# A minibinder and its mutants against a bacterial plasmid stabilization protein

The starting design is a 75-residue minibinder that rests its second and fourth helices against its target, a bacterial plasmid stabilization protein. All structures and binding effects here are computed, not measured.

Target sequence: MDFRVELSEQAQRDIAGIYDWLESRQAGDAGEHWFIALRTAIASLANLPSRCHLAPENADSPVELRQLLYGRTPHIYRILFAIESDTVQVLHIRHGRRRRIEQHIQP

Starting binder: EEFSEEELDELEEKYKDEPLVLIVVKLFRRAYKRANRRKRRLLVRAFKRFLRYYRRGESFIAFNSWMDFVLRYFQ

Modelled complex:
């Protein structure tokens, strides 16, 4: 049976922040392709979400966190999610190489 | 049926505190400005469908249906 996929409020804010960043750089068609890739990646989590490796953040998390990578160099993104019963909760969408310092400026 | 720049500004202000809706409004606005009259009518209907799903709490289904529409009809 496929998993139900949900977006947390924080994940929605992360998506909005990335969109605003792409718009400010006049990304155009690249921004649209990014959103298509994002949608495809999130939808894939309905099937076998446990195939994804544990996220580095898992070591400091009270819940088991997994990640799915999507995108292309230089913009690889990580979808951070948890599996709860039959639901995948998408918790964060973060840039793969921009951790603590840049998370306050750009997701 | 037709949206002025002022009406589009008002739409963005209305949803400024709802991030997923605001993204879709911005994508709608960009596509709307580029579309002919026939495609604008289809775009408005897809946007209203997105809002219906979103208001029912189906945030990913709403987002996914919007992106499917954009991919199929506006690239």
């Amino acid at each position: 049976m496929d998993f139900r996929v949900e977006l947390s409020e924080q994940a929605q804010r992360d998506i909005a922040g990335i969109y605003d960043w792409l718009e400010s750089r006049q990304a155009g068609d690249a921004g649209e392709h990014w959103f298509i890739a994002l949608r495809t990646a999130i939808a894939s989590l309905a099937n076998l979400p446990s195939r994804c490796h544990l996220a580095p953040e898992n070591a400091d998390s009270p819940v088991e966190l997994r990640q799915l990578l999507y995108g292309r160099t230089p913009h690889i993104y990580r979808i951070l999610f948890a599996i709860e019963s039959d639901t995948v909760q998408v918790l964060h969408i973060r840039h793969g190489r921009r951790r603590r310092i840049e998370q306050h400026i750009q997701p | 049926e037709e949206f002025s720049e002022e009406e589009l500004d008002e739409l963005e202000e209305k949803y400024k505190d709802e991030p997923l809706v605001l993204i879709v409004v911005k994508l709608f606005r960009r596509a709307y400005k580029r579309a002919n009259r026939r495609k604008r009518r289809l775009l408005v209907r897809a946007f209203k469908r997105f809002l219906r799903y979103y208001r029912r709490g189906e945030s990913f289904i709403a987002f996914n249906s919007w992106m499917d529409f954009v991919l199929r009809y506006f690239q």

From binder helix 2, Pro19, Leu20, Ile23 and Leu27 lie along the target helix bearing Gln12 to Tyr19, while Lys26, Arg30 and Arg34 pair with target glutamates. From helix 4, Phe60, Phe63, Met67 and Leu71 cover a largely hydrophobic surface, and Asn64 and Asp68 meet the target's Arg39.

Each mutant is made from the parent, meaning the best design so far. An edit is carried forward only when its mutant becomes the parent.

## Threonine in place of Leu20

Q: Leu20 in helix 2 leans against the target's Gln12. Does threonine here compromise recognition of the target?

A: Yes, predicted recognition is compromised. The mutant cannot be placed reliably on the target. Threonine is shorter, more polar and less suited to a helix, any of which may contribute.

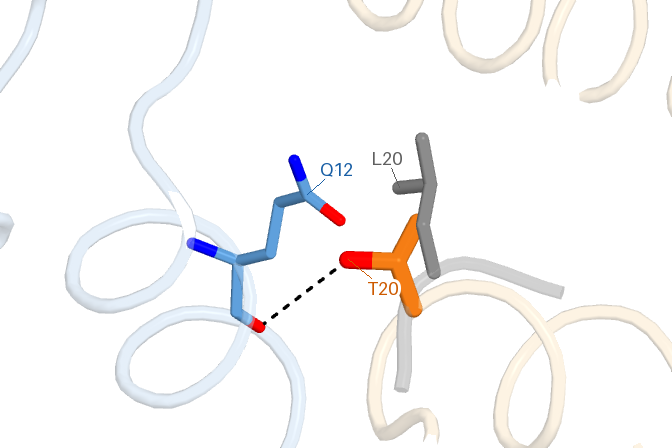
Threonine (orange) in place of Leu20 (gray), with the target's Gln12 in blue. Each close-up shows one of several predicted models, with close polar atoms joined by dashes; the text counts only contacts that most of the models share.

## Leucine in place of Asn64

Q: Asn64 in helix 4 touches the target's Arg39 and hydrogen-bonds to it. Is leucine expected to increase affinity?

A: No; a decrease is expected, and the binding geometry is uncertain. A wholly nonpolar side chain may be a poor neighbor for arginine's charged tip.

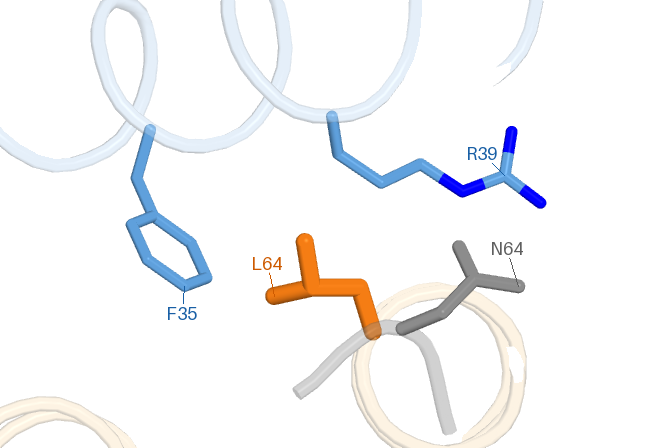
Leucine in place of Asn64, with the target's Phe35 and Arg39.

## Glycine in place of Asp68

Q: Asp68 in helix 4 forms a salt bridge with the target's Arg39. How should the glycine mutant rank against the parent?

A: About level in predicted binding. Glycine cannot form the bridge, which suggests it is dispensable, although there is no dependable model of this complex.

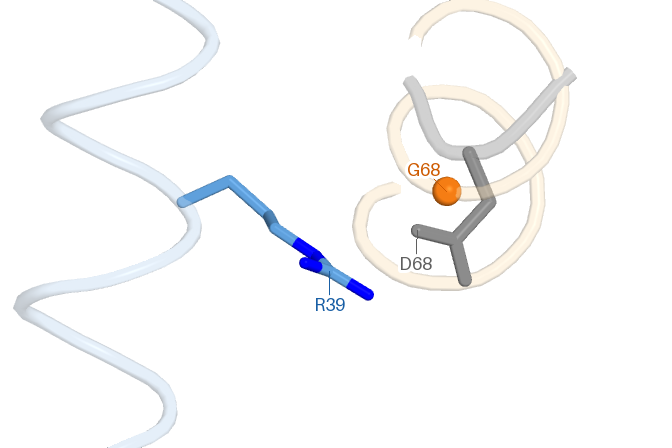
Glycine in place of Asp68, with the target's Arg39.

## Phenylalanine in place of Lys26

Q: Lys26 in helix 2 lies against the target's Tyr19 and pairs with its Glu23. What happens to binding when the binder carries phenylalanine here?

A: Binding probably deteriorates. No clear arrangement of the complex emerges, but a rigid, uncharged ring may suit this acidic neighborhood less well than lysine.

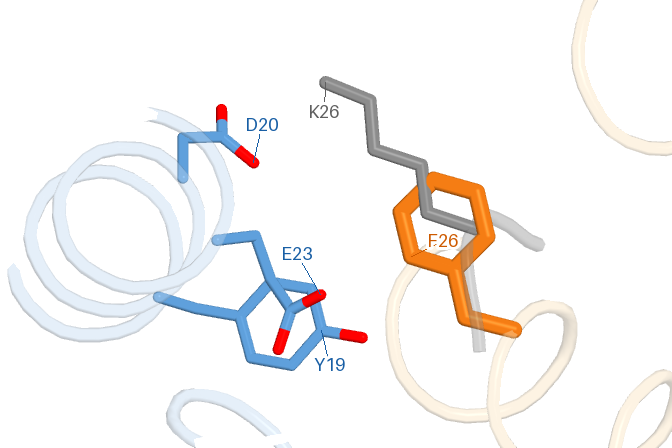
Phenylalanine in place of Lys26, with the target's Tyr19, Asp20 and Glu23.

## Asparagine in place of Arg30

Q: Arg30 in helix 2 makes a salt bridge with the target's Glu32. Assume asparagine is introduced. Is binding predicted to drop?

A: No, it's predicted to stay about level. Asn30 makes no lasting contact. The binder's Lys26 also lets go of target Tyr19 and Glu23, and its Arg34 of target Glu32, so these particular contacts appear expendable in this parent.

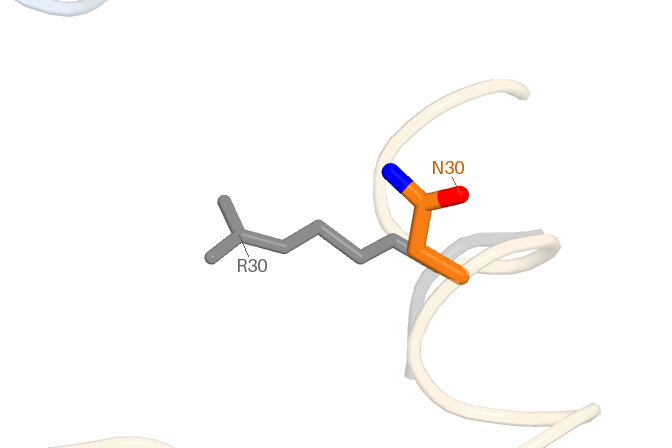
Asparagine in place of Arg30, with the parent overlaid on the mutant's pose and no target residue near enough to draw.

## Glutamine in place of Pro19

Q: Pro19 in helix 2 rests on the target's Arg13. Does glutamine here compromise recognition?

A: Yes, recognition is predicted to suffer, and the mutant's placement is unresolved. Proline's ring may offer a compact contact and a local rigidity that flexible glutamine lacks.

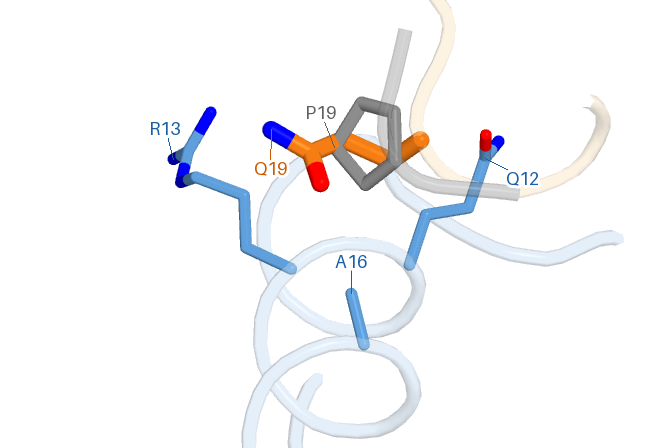
Glutamine in place of Pro19, with the target's Gln12, Arg13 and Ala16.

## Aspartate in place of Asn64

Q: Asn64 hydrogen-bonds to the target's Arg39. Is aspartate, similar in shape but negatively charged, expected to increase affinity?

A: No; little change is expected. Asp64 stays against Arg39 and forms a salt bridge with it, while the binder's Lys26 and Arg34 lose their bridges to target Glu23 and Glu32. One polar contact with Arg39 may simply substitute for another.

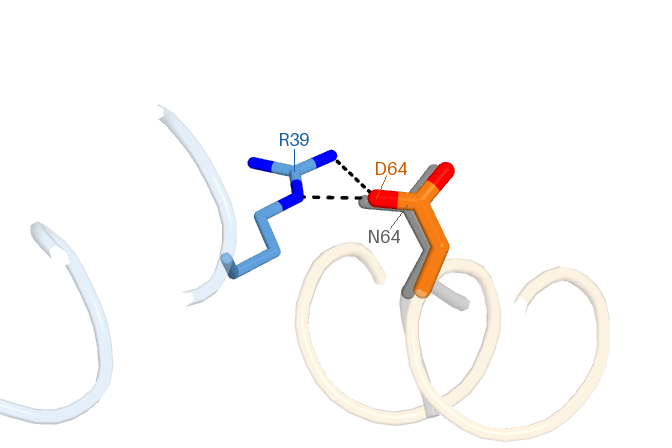
Aspartate in place of Asn64, with the target's Arg39.

## Aspartate in place of Asn36

Q: Asn36 sits in a binder loop and has no persistent contact with the target. How should the aspartate mutant rank?

A: Roughly level with the parent in computed binding. Asp36 also stays clear of the target, so its charge is probably too distant to matter.

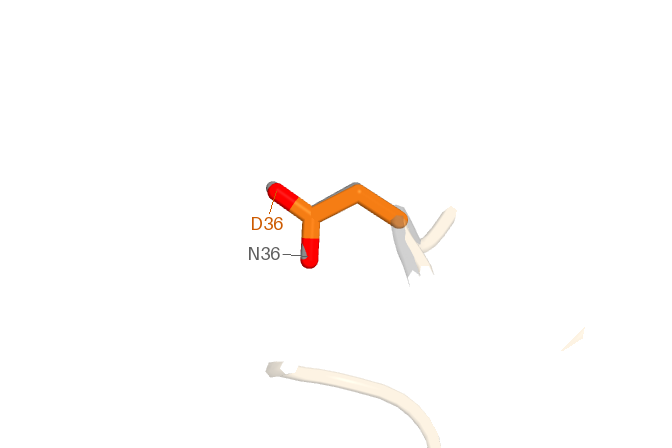
Aspartate in place of Asn36, with the parent overlaid on the mutant's pose and no target residue near enough to draw.

## Tyrosine in place of Lys26

Q: Lys26 contacts the target's Tyr19 and Glu23. What happens to binding with tyrosine here?

A: It probably weakens, and the new contacts cannot be assigned. Adding a hydroxyl to the ring apparently does not make up for lysine's charge or flexibility.

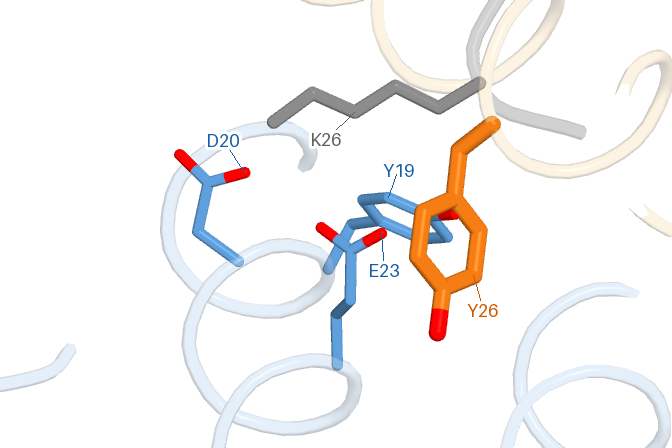
Tyrosine in place of Lys26, overlaid on the parent's pose, with the target's Tyr19, Asp20 and Glu23.

## Phenylalanine in place of Ile23

Q: Ile23 in helix 2 sits among the target's Ile15, Ala16, Tyr19 and Phe35. Assume phenylalanine is introduced. Is binding predicted to drop?

A: No, it's predicted to rise greatly, and this mutant becomes the parent. Phe23 touches the same residues, and its larger ring probably fills this hydrophobic site more completely. The binder's Phe63 also shifts from target Phe35 to Leu7 and Ile15, while binder Lys26 loses its bridge to target Glu23.

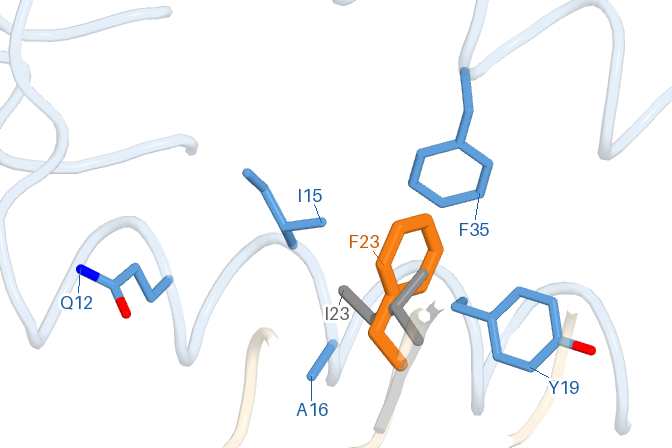
Phenylalanine in place of Ile23, with the target's Ile15, Ala16, Tyr19 and Phe35.

## Glycine in place of Phe23

Q: Phe23 now occupies the site formed by the target's Ile15, Ala16, Tyr19 and Phe35. Does glycine here compromise recognition?

A: Yes, severely, according to the prediction. No trustworthy binding mode is found. Removing the side chain presumably empties the site, and glycine may also loosen the helix.

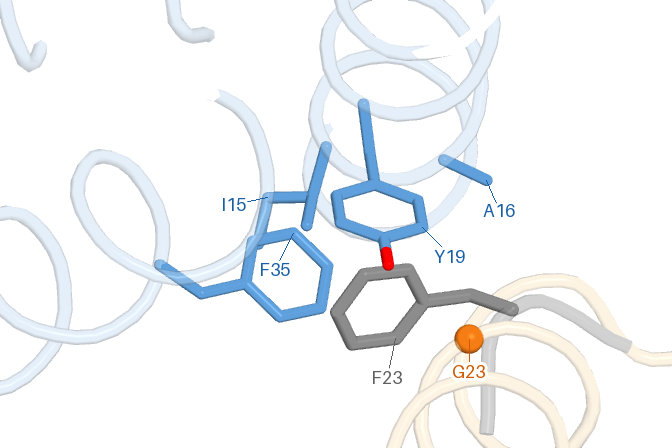
Glycine in place of Phe23, with the target's Ile15, Ala16, Tyr19 and Phe35.

## Asparagine in place of Asp68

Q: Asp68 pairs its charge with the target's Arg39. Is neutral asparagine expected to increase affinity?

A: No; about the same affinity is expected. Asn68 hydrogen-bonds to Arg39 instead. As with glycine, the result suggests that negative charge here adds little.

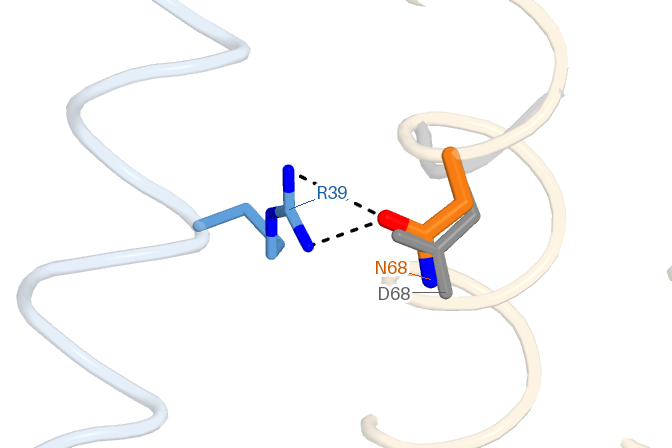
Asparagine in place of Asp68, with the target's Arg39.

## Asparagine in place of Lys26

Q: In the current parent, Lys26 lies along the target's Tyr19 and forms a salt bridge with its Asp20. How should the asparagine mutant rank?

A: Far below the parent in predicted binding. Its position on the target is uncertain, but short, neutral asparagine probably reproduces neither lysine's reach nor its attraction to the acidic patch.

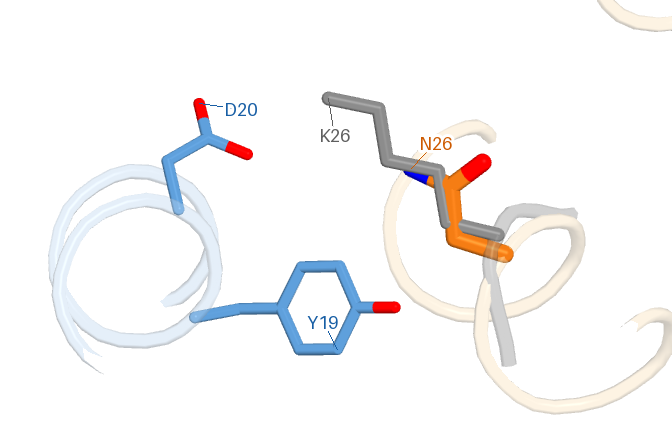
Asparagine in place of Lys26, with the target's Tyr19 and Asp20.

## Lysine in place of Asn64

Q: Asn64 still touches and hydrogen-bonds to the target's Arg39. What happens to binding when the binder carries lysine here?

A: Binding probably improves, and Lys64 joins Phe23 in the new parent. It lies against Arg39 without the hydrogen bond. The contacts do not explain the gain, especially as both residues are positive. Possibly lysine, unlike leucine, can offer a hydrocarbon stem while turning a polar tip toward water.

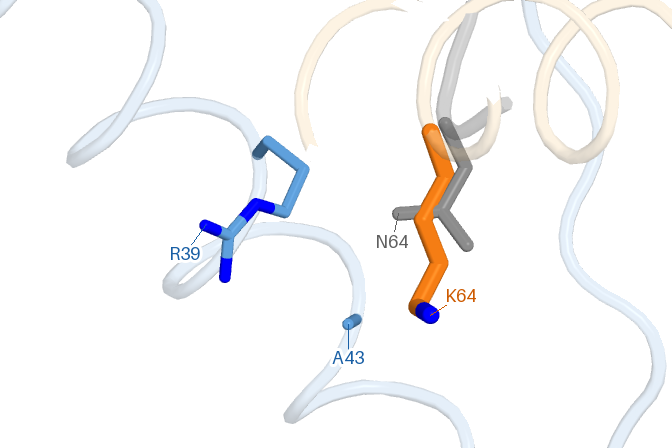
Lysine in place of Asn64, with the target's Arg39 and Ala43.

## Tyrosine in place of Phe63

Q: Phe63 in helix 4 now nestles against the target's Leu7, Ile15 and Arg39. Assume tyrosine is introduced. Is binding predicted to drop?

A: Yes, it's predicted to drop sharply, with no reliable geometry for the complex. Only a hydroxyl is added, so this mostly nonpolar site may lack either room or a hydrogen-bond partner for it.

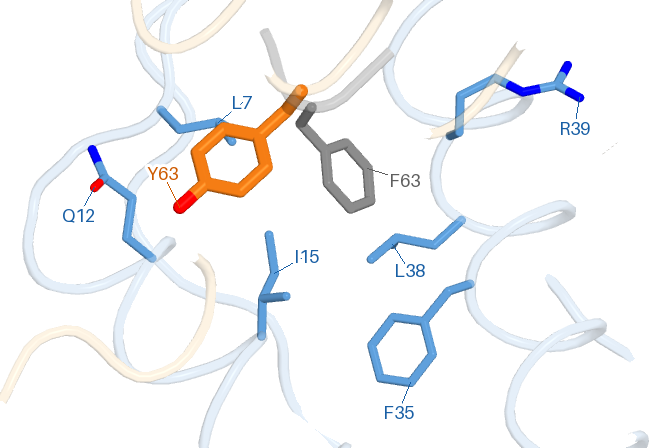
Tyrosine in place of Phe63, overlaid on the parent's pose, with target residues including Leu7, Ile15 and Arg39.

## Glutamate in place of Leu71

Q: Leu71 in helix 4 touches the target's Ile36. Does glutamate here compromise recognition?

A: No, predicted recognition improves, and Glu71 is carried into the new parent. It keeps the Ile36 contact and adds a salt bridge with target Arg39. The gain likely comes from a side chain that can serve both a nonpolar neighbor and a charged one.

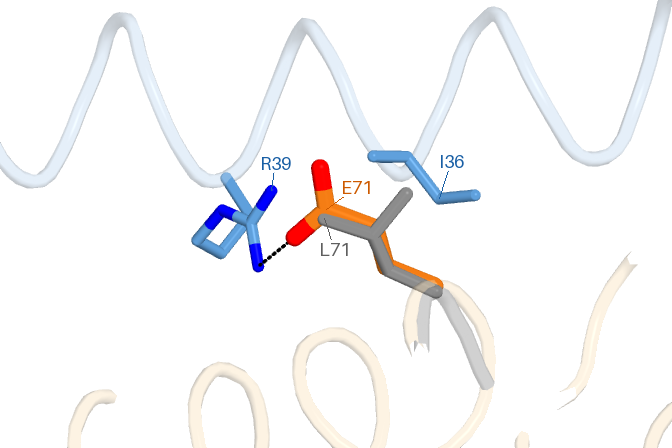
Glutamate in place of Leu71, with the target's Ile36 and Arg39.

## Phenylalanine in place of Leu20

Q: Leu20 now meets the target's Gln12 and Ile15. Is phenylalanine expected to increase affinity?

A: No; no real change is expected. Phe20 keeps both neighbors. The binder's Tyr54 comes against target Gln12 and hydrogen-bonds to it, and Lys26 regains its bridge to target Glu23. Meanwhile binder Pro19, Phe60 and Phe63 lose touch with target Arg13, Glu6 and Leu7, respectively. These gains and losses may cancel.

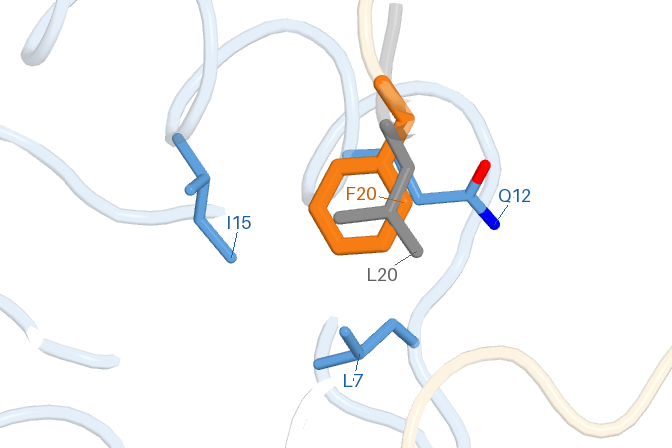
Phenylalanine in place of Leu20, with the target's Leu7, Gln12 and Ile15.

## Glutamine in place of Lys26

Q: Lys26 remains against the target's Tyr19 and paired with its Asp20. How should the glutamine mutant rank?

A: Far below the parent in computed binding, and its contacts are unresolved. Glutamine is flexible and longer than asparagine, which points to positive charge as the likely missing feature.

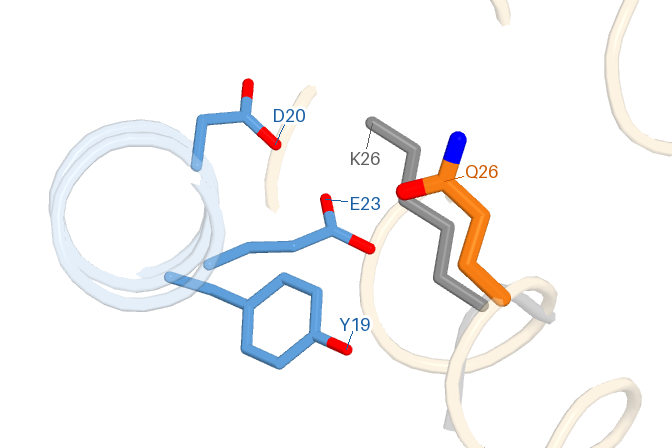
Glutamine in place of Lys26, overlaid on the parent's pose, with the target's Tyr19, Asp20 and Glu23.

## The final design

The best design has phenylalanine in place of Ile23, lysine in place of Asn64 and glutamate in place of Leu71. It ranks far above the start in predicted binding, and its interface is modelled with confidence.

Final binder: EEFSEEELDELEEKYKDEPLVLFVVKLFRRAYKRANRRKRRLLVRAFKRFLRYYRRGESFIAFKSWMDFVERYFQ

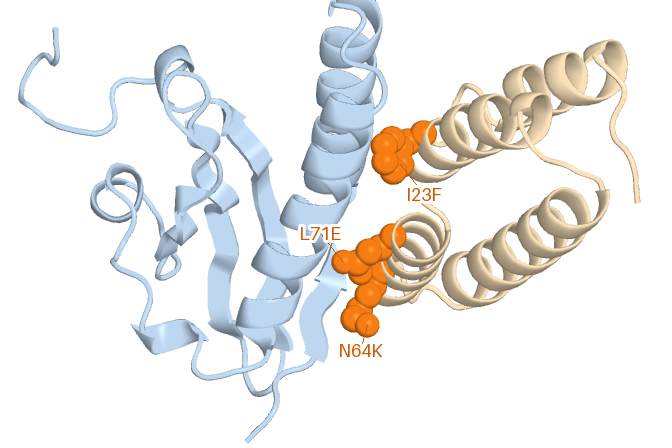
The final complex, with the target pale blue, the binder pale orange, and the edited side chains Phe23, Lys64 and Glu71 as orange spheres.

## What this target wants from a binder

On binder helix 2, the predictions favor phenylalanine at 23, the largest single gain, facing the target's Ile15, Ala16, Tyr19 and Phe35. They prefer proline to glutamine at 19, and a sizeable hydrophobic residue to threonine at 20. Lysine at 26 beats every neutral replacement tried. Its individual salt bridges come and go, so it may be the charge near target Asp20 and Glu23 that counts.

On helix 4, they favor phenylalanine at 63 and glutamate at 71, where it reaches both target Ile36 and Arg39. At 64, lysine ranks above asparagine, and aspartate about level with asparagine. The binder's Phe60 and Met67 make broad, largely hydrophobic contacts, though no mutant tests them. Binder positions 30, 36 and 68 tolerate the edits tried.

The predictions argue against glycine at 23, a neutral residue at 26, tyrosine at 63 and leucine at 64. They also caution against judging an edit by charge pairing alone: beside the same target arginine, an added acid helps at 71 and makes little difference at 64.